# An 86-residue minibinder against bacterial acylphosphatase

The surface of bacterial acylphosphatase covered by this binder consisted of one helix face, rich in tyrosine and arginine, and the loops around it. A glycine-rich loop led into the helix, a neighbouring loop presented methionine and histidine, and the end of the chain formed another edge. Every structure and every effect on binding described here was predicted by computation, and none was measured.

Target sequence: MEARAEIIVNGLVQGVGFRYFVYREAQSLGLNGFVKNLYTGEVLTVVEGDKALIEELIKKIKIGPMHASVKNCFVNWQETKNEFDDFNIR

Starting binder sequence: HLNSKEIQKLKKEYFKLQKEADNLLDKSLEVSKKLPKKYKDQVMKYYEEMYDIQQIYKKGDIEKAVEKLKILIEEAKKFLKIMESQ

Predicted starting complex, target first:
């Protein structure tokens, strides 16, 4: 089932390779969208694809790379807009 | 070879450099969007190199990870200047 999620994490999540971590995991799962740093210190991931694979990405995001410390992960599920054809770091 | 204090100093330096590199590559990505795709491709190669350096750090070769990260930062700074001159 195709879905869309907007995922926001806070904690020690910037400056620790978090965006590239998400990029690699999303590409491995065949998901499309983007990841970016927010000026609030948070990291935003917007992703479209198979819902089960997005759920798997969310599990990986909650873990993060070695030096990250994810305090909270907020997920907003949406209907897919079929807006993306690749996954990018913004 | 290294004592506990020297290891802690290197770990602190590594994280400072990693944050510097992350900010540098963030700016490089923004500049590259205005340019032909080959420039973004090179910025993505710097991101891949950063990932490889993180693996070196995880394996415990902190001194090598710091050295490589310094080189990456210097190379990426030069590339950013090239892009900004376009």
């Amino acid at each position: 089932m195709e879905a869309r999620a907007e995922i926001i994490v806070n904690g020690l999540v910037q400056g620790v390779g978090f965006r590239y971590f998400v990029y690699r995991e999303a590409q491995s799962l065949g998901l499309n969208g983007f990841v970016k740093n927010l000026y609030t210190g948070e990291v935003l991931t917007v992703v479209e694809g198979d819902k089960a694979l997005i759920e798997e990405l969310i599990k990986k995001i909650k873990i993060g790379p070695m030096h990250a410390s994810v305090k909270n992960c907020f997920v907003n599920w949406q209907e897919t807009k079929n807006e993306f054809d690749d996954f990018n770091i913004r | 070879h290294l004592n506990s204090k020297e290891i802690q100093k290197l770990k602190k330096e590594y994280f400072k450099l990693q944050k510097e590199a992350d900010n540098l590559l963030d700016k490089s990505l923004e500049v590259s969007k205005k340019l032909p795709k080959k420039y973004k491709d090179q910025v993505m190669k710097y991101y891949e190199e950063m990932y490889d350096i993180q693996q070196i750090y995880k394996k415990g070769d902190i001194e090598k990870a710091v050295e490589k990260l310094k080189i990456l930062i210097e190379e990426a700074k030069k590339f950013l200047k090239i892009m900004e001159s376009q």

In the binder's first helix, F15 lay against target H67, Q18 and K19 met target V16 and G15, D22 and D26 formed salt bridges with target R19, and L29 reached target I89 and R90. In the second helix, K40 hydrogen-bonded to target N88, while M44, Y47 and Y51 covered target Y20, Y23 and R24. Binder Y57 and K58 rested on the loop bearing target M66. Each variant was ranked against the baseline, meaning the best design up to that point.

## The helix face and the edge of the glycine-rich loop

The E48Y variant was predicted to lose much of its affinity. Binder E48, in the second helix, had only grazed target Y20, yet with tyrosine there the binder could not be placed reliably. So slight a contact did not explain the loss, although added bulk or the removal of negative charge may have contributed.

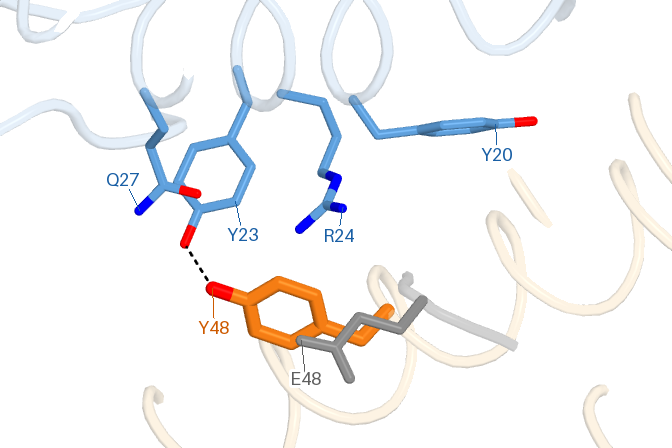
Binder E48Y is shown near target Y20, Y23, R24 and Q27, with the old side chain in gray, the new one in orange and target residues in blue. In every panel, a dashed line is a polar contact in that particular model; the text counts only contacts that most of the models share.

For K19D, the prediction amounted to a severe setback. Binder K19 had lain against target G15, and the aspartate variant had no dependable bound arrangement. Lysine's long hydrocarbon stem can cover exposed backbone, whereas a short carboxylate probably suited that spot poorly.

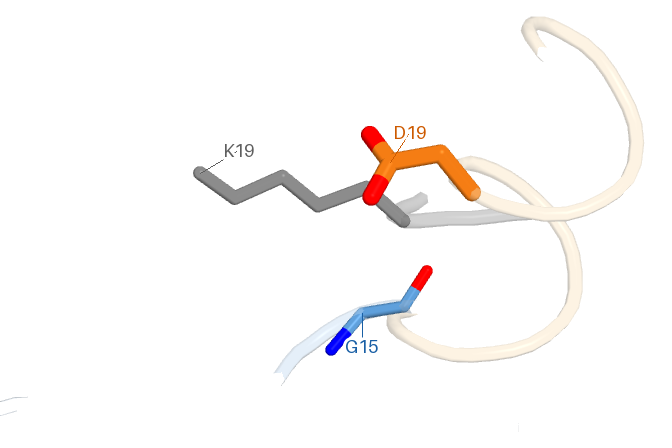
Binder K19D is shown beside target G15.

Following E48V, the binder was expected to bind more weakly. Valine replaced the glutamate that brushed target Y20, and the binding geometry again became uncertain. Since both a large and a small uncharged residue fared worse, loss of the glutamate seemed a likelier cause than crowding alone. The starting design remained the baseline.

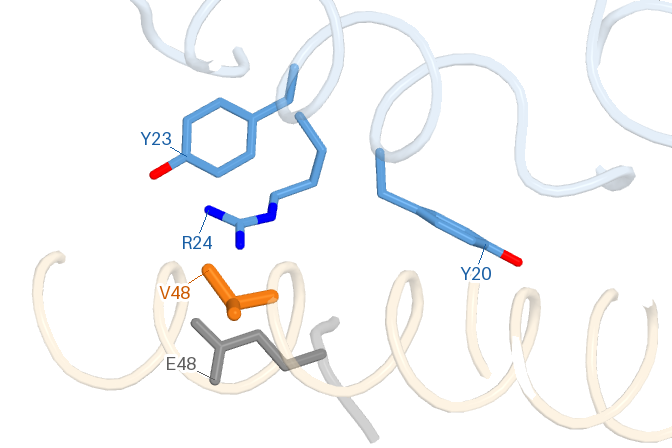
Binder E48V is shown with target Y20, Y23 and R24.

## The methionine edge and the aromatic patch

Under K58M, the modelled interface became neither clearly stronger nor weaker. Binder K58 had rested on target M66, whereas methionine found no lasting partner; elsewhere, binder Q18 gained contact with target H67. A hydrophobic neighbour evidently did not guarantee an advantage for a hydrophobic side chain, and lysine was retained.

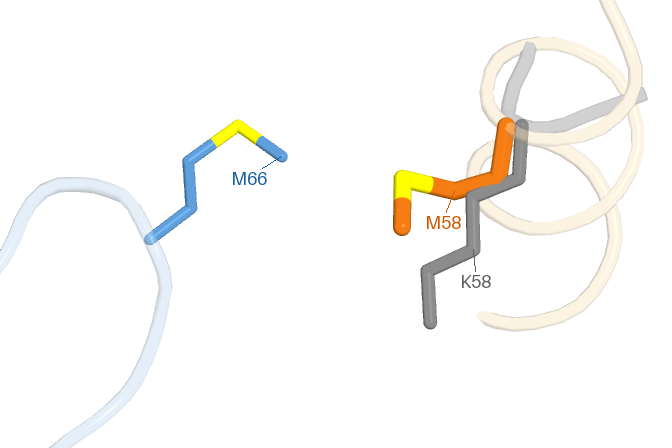
Binder K58M is shown near target M66, with the old binder superimposed on the new pose.

In the model, Y47H+Y51D moved binding neither up nor down to any clear degree. Binder H47 kept the tyrosine's contact with target Y20 but lost target I89. Binder D51 still touched target Y20, added a hydrogen bond to it, and replaced packing against target R24 with a salt bridge. The first helix also gained contacts with target G17 and H67. Polar gains may have offset lost aromatic surface, but the two mutations were not separated, and neither was carried forward.

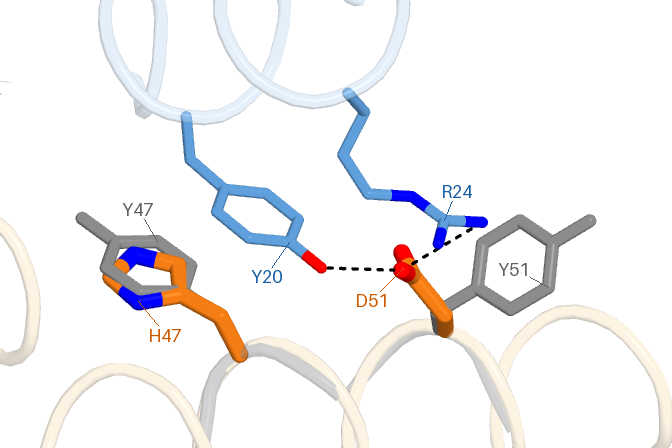
Binder Y47H+Y51D is shown with target Y20 and R24, with the old binder superimposed on the new pose.

## Around target H67 and Y20

Consider Q18L, which improved predicted binding. Binder Q18 had touched target V16 and hydrogen-bonded to its backbone, while leucine lay against target H67 instead. Binder Y14 and Q54 also closed on that histidine, Y14 with a hydrogen bond. A nonpolar side chain apparently helped enclose the ring, outweighing the lost backbone bond. This variant became the baseline.

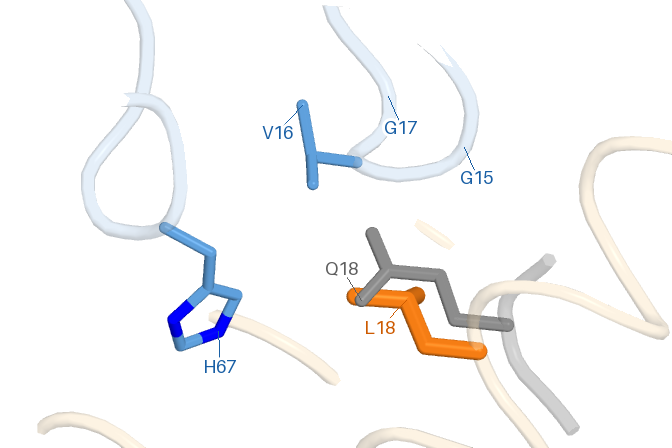
Binder Q18L is shown with target G15, V16, G17 and H67.

The Y47M variant roughly kept its computed affinity. Methionine covered target Y20 and I89 as tyrosine had, while binder E48 settled against target Y20 and binder K40 bonded to the backbone of target I89. This second-helix position seemed to need no aromatic ring, but with no clear gain, Y47 stayed.

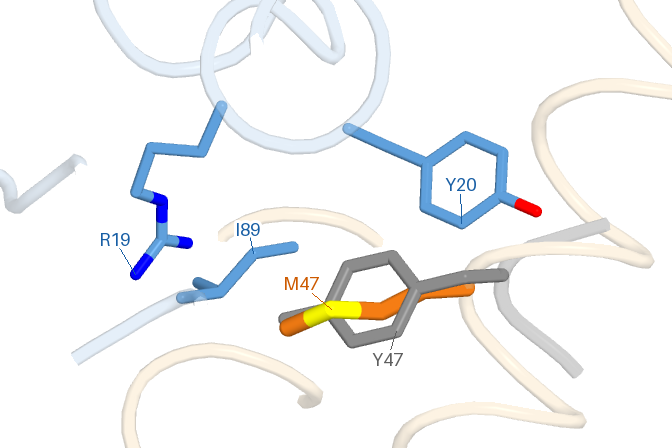
Binder Y47M is shown among target R19, Y20 and I89.

In summary, Q54R was a large predicted setback. Binder Q54 had reached from the second helix to target H67, and arginine left no trustworthy model of the complex. A longer, positively charged side chain was probably difficult to accommodate beside the histidine.

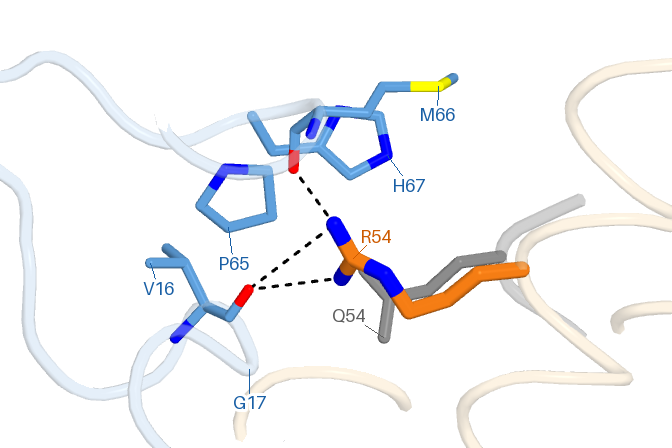
Binder Q54R is shown with target V16, G17, P65, M66 and H67.

Following L18Y, the binder was expected to hold the target about as strongly as before. Tyrosine preserved the contact with target H67 and added one with target V16. The site apparently accepted aromatic as well as aliphatic surface without rewarding the extra size, so the baseline kept L18.

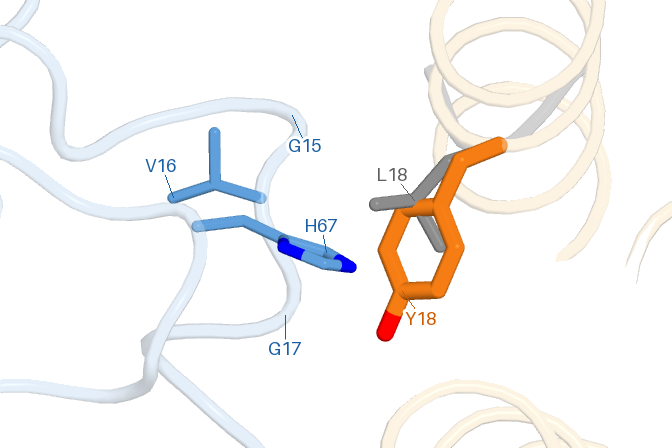
Binder L18Y is shown near target G15, V16, G17 and H67.

Under S28M+Q54G, the interface kept about the same modelled strength. Binder position 28, in the first helix, had no persistent target contact with either side chain. Glycine at 54 only skimmed target M66 and H67, while binder L18 gained contact with target V16. Losing the glutamine side chain thus seemed more tolerable than replacing it with arginine, at least in this pairing. Neither mutation was kept.

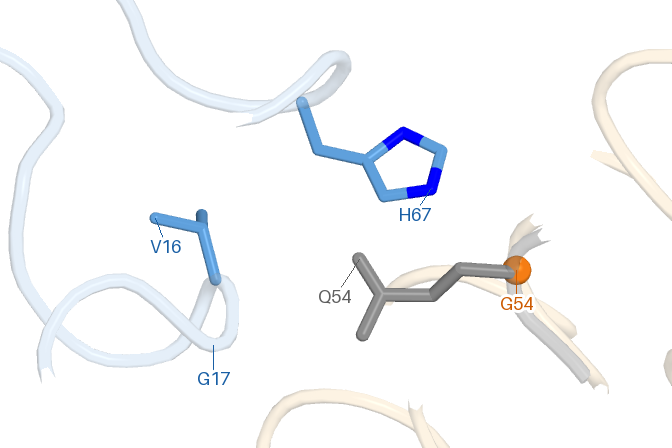
Binder Q54G is shown with target V16, G17 and H67.

## The target's chain end and R19

With L29Y, computed binding fell relative to the baseline. Tyrosine maintained the leucine's packing against target I89 and added a hydrogen bond to its backbone. The contacts did not explain the decline, though the larger ring may have fitted less comfortably. Binder L29 was retained.

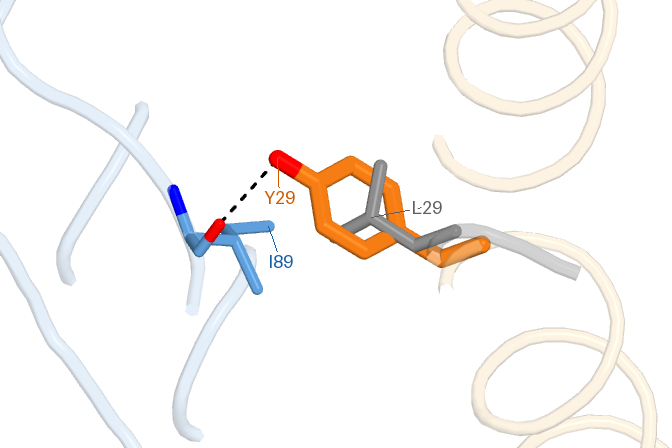
Binder L29Y is shown beside target I89.

Consider D26G, which greatly improved predicted binding. Binder D26 had lain against target R19 and formed a salt bridge with it, whereas glycine scarcely reached it. However, binder D22 gained a backbone hydrogen bond with that arginine, and binder K19 regained contact with target G15. Removing the side chain may have let the first helix seat better, despite glycine's usual cost to helix stability. The baseline now carried Q18L+D26G.

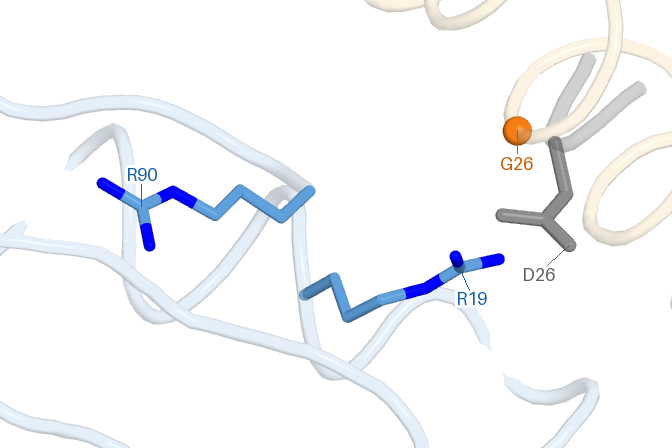
Binder D26G is shown near target R19 and R90.

## The first helix against target H67

The L18R variant was predicted to lose affinity sharply. In this baseline, binder L18 touched both target V16 and H67; with arginine, no convincing placement emerged. Taken with glutamine, leucine and tyrosine, the result suggested a site that preferred uncharged, largely nonpolar surface and penalized burying a charge.

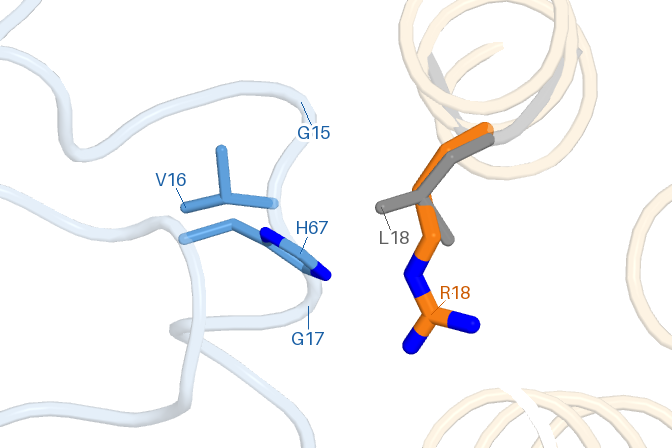
Binder L18R is shown with target G15, V16, G17 and H67.

For Y14F, the computed verdict was an improvement. Phenylalanine gave up the hydrogen bond to target H67 but kept the ring contact. Binder Q54 now hydrogen-bonded to that histidine and to the backbone of target V16, and the backbones of binder K19 and target G15 bonded to each other. Removing the hydroxyl may have freed the histidine for a better-placed partner. Y14F joined the baseline.

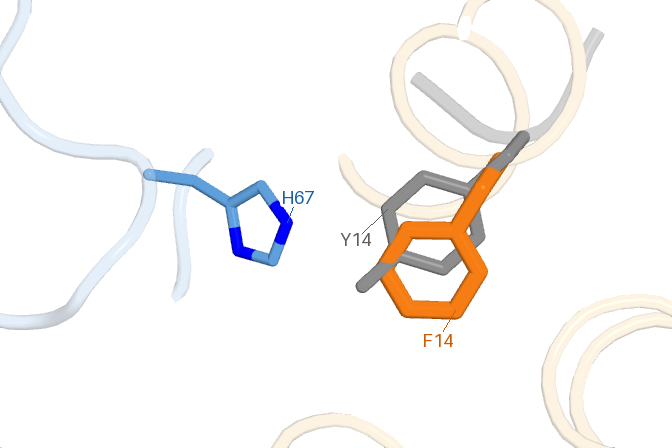
Binder Y14F is shown beside target H67.

Following F15A+D52Q, the binder was expected to bind more strongly. Alanine gave up the contact of binder F15 with target H67, while position 52 in the second helix went from no stable contact to a faint one with target R24. Nearby, binder E48 gained a hydrogen bond to target Y20 and a salt bridge with target R24, and binder Y51 hydrogen-bonded to the same arginine. That network plausibly accounted for the gain, but neither mutation could be credited alone. Both entered the baseline.

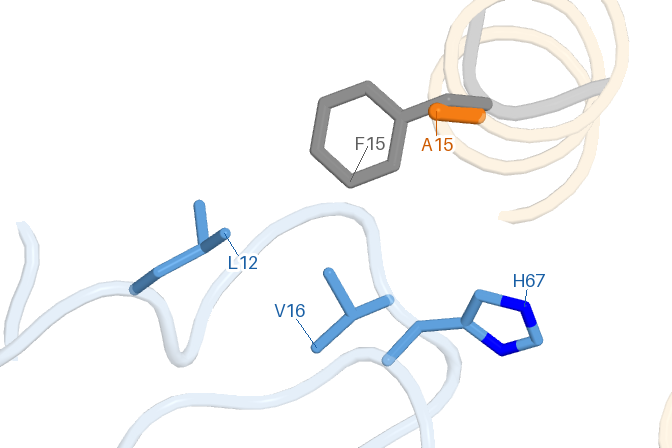
Binder F15A is shown with target L12, V16 and H67.

## Target R24 and the loop backbone

Under Y51G+Q55E, the modelled interface became weaker. Binder Y51 had covered target Y20 and R24 and hydrogen-bonded to the latter, whereas glycine hardly met Y20. Binder E48 also lost its polar bonds to both residues. Position 55 made no consistent target contact before or after, so the missing tyrosine was the likelier cause, though it was not isolated. The pair was set aside.

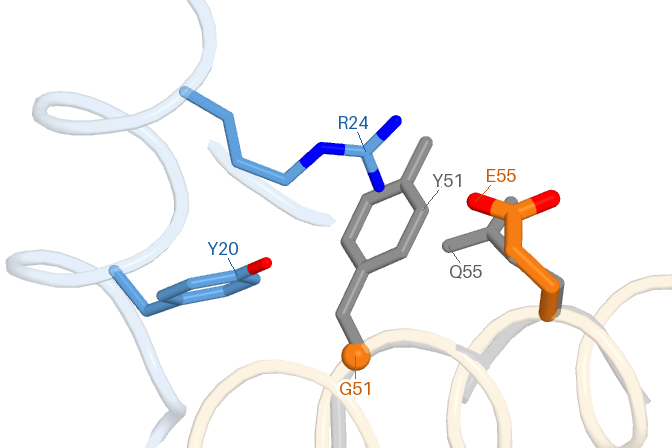
Binder Y51G+Q55E is shown near target Y20 and R24.

According to the model, D22L moved binding far below the baseline. Binder D22 had hydrogen-bonded to the backbone of target G15, V16 and G17 and formed a salt bridge with target R19. With leucine, the binder had no well-defined position on the target. Backbone amides at the start of a helix, backed by an arginine, make a natural anion site, which a hydrocarbon side chain would presumably leave unsatisfied. Aspartate was retained.

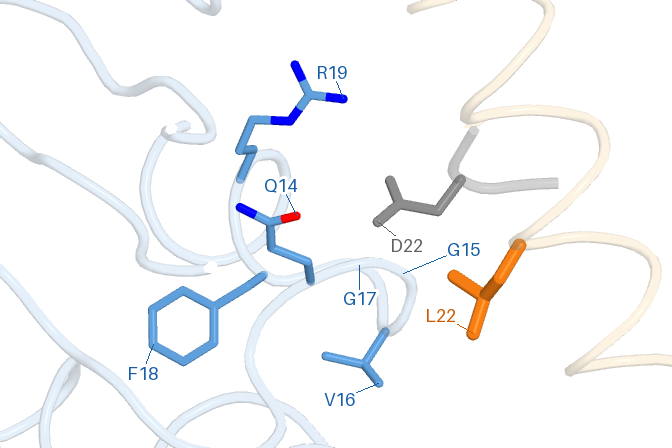
Binder D22L is shown with target Q14, G15, V16, G17, F18 and R19.

## The interface as a whole

The best design of the series carried Y14F+F15A+Q18L+D26G+D52Q. It ranked far above the start, and its interface was predicted with confidence.

Final binder sequence: HLNSKEIQKLKKEFAKLLKEADNLLGKSLEVSKKLPKKYKDQVMKYYEEMYQIQQIYKKGDIEKAVEKLKILIEEAKKFLKIMESQ

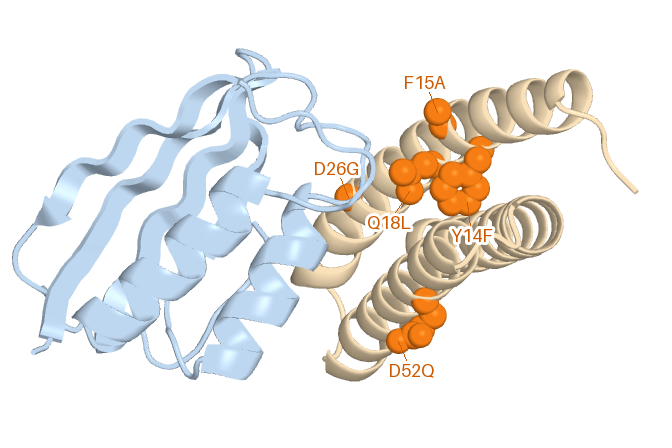
The final complex is shown with the target in pale blue, the binder in pale orange and the side chains that differ from the start as orange spheres.

At the target's glycine-rich loop and R19, the predictions favored an aspartate at binder position 22, with lysine at 19 and glycine at 26. Around target H67 they favored phenylalanine at binder position 14 and a largely nonpolar residue such as leucine or tyrosine at 18. Binder Q54 supplied hydrogen bonds there and Y57 added packing, while a ring at 15 appeared dispensable.

Across target Y20 and R24, the preferred binder residues were glutamate at 48 and a side chain at 51 able to engage both, as tyrosine did. Target I89 was covered by binder L29 and by tyrosine or methionine at 47. Binder K40 and M44 completed the interface but, like Y57, were never varied.

The predictions disfavored arginine at binder positions 18 and 54, aspartate at 19, leucine at 22, tyrosine at 29, tyrosine or valine at 48, and probably glycine at 51. They also suggested judging each polar contact by its effect on its neighbours, since giving up a hydrogen bond or salt bridge sometimes accompanied a better modelled fit.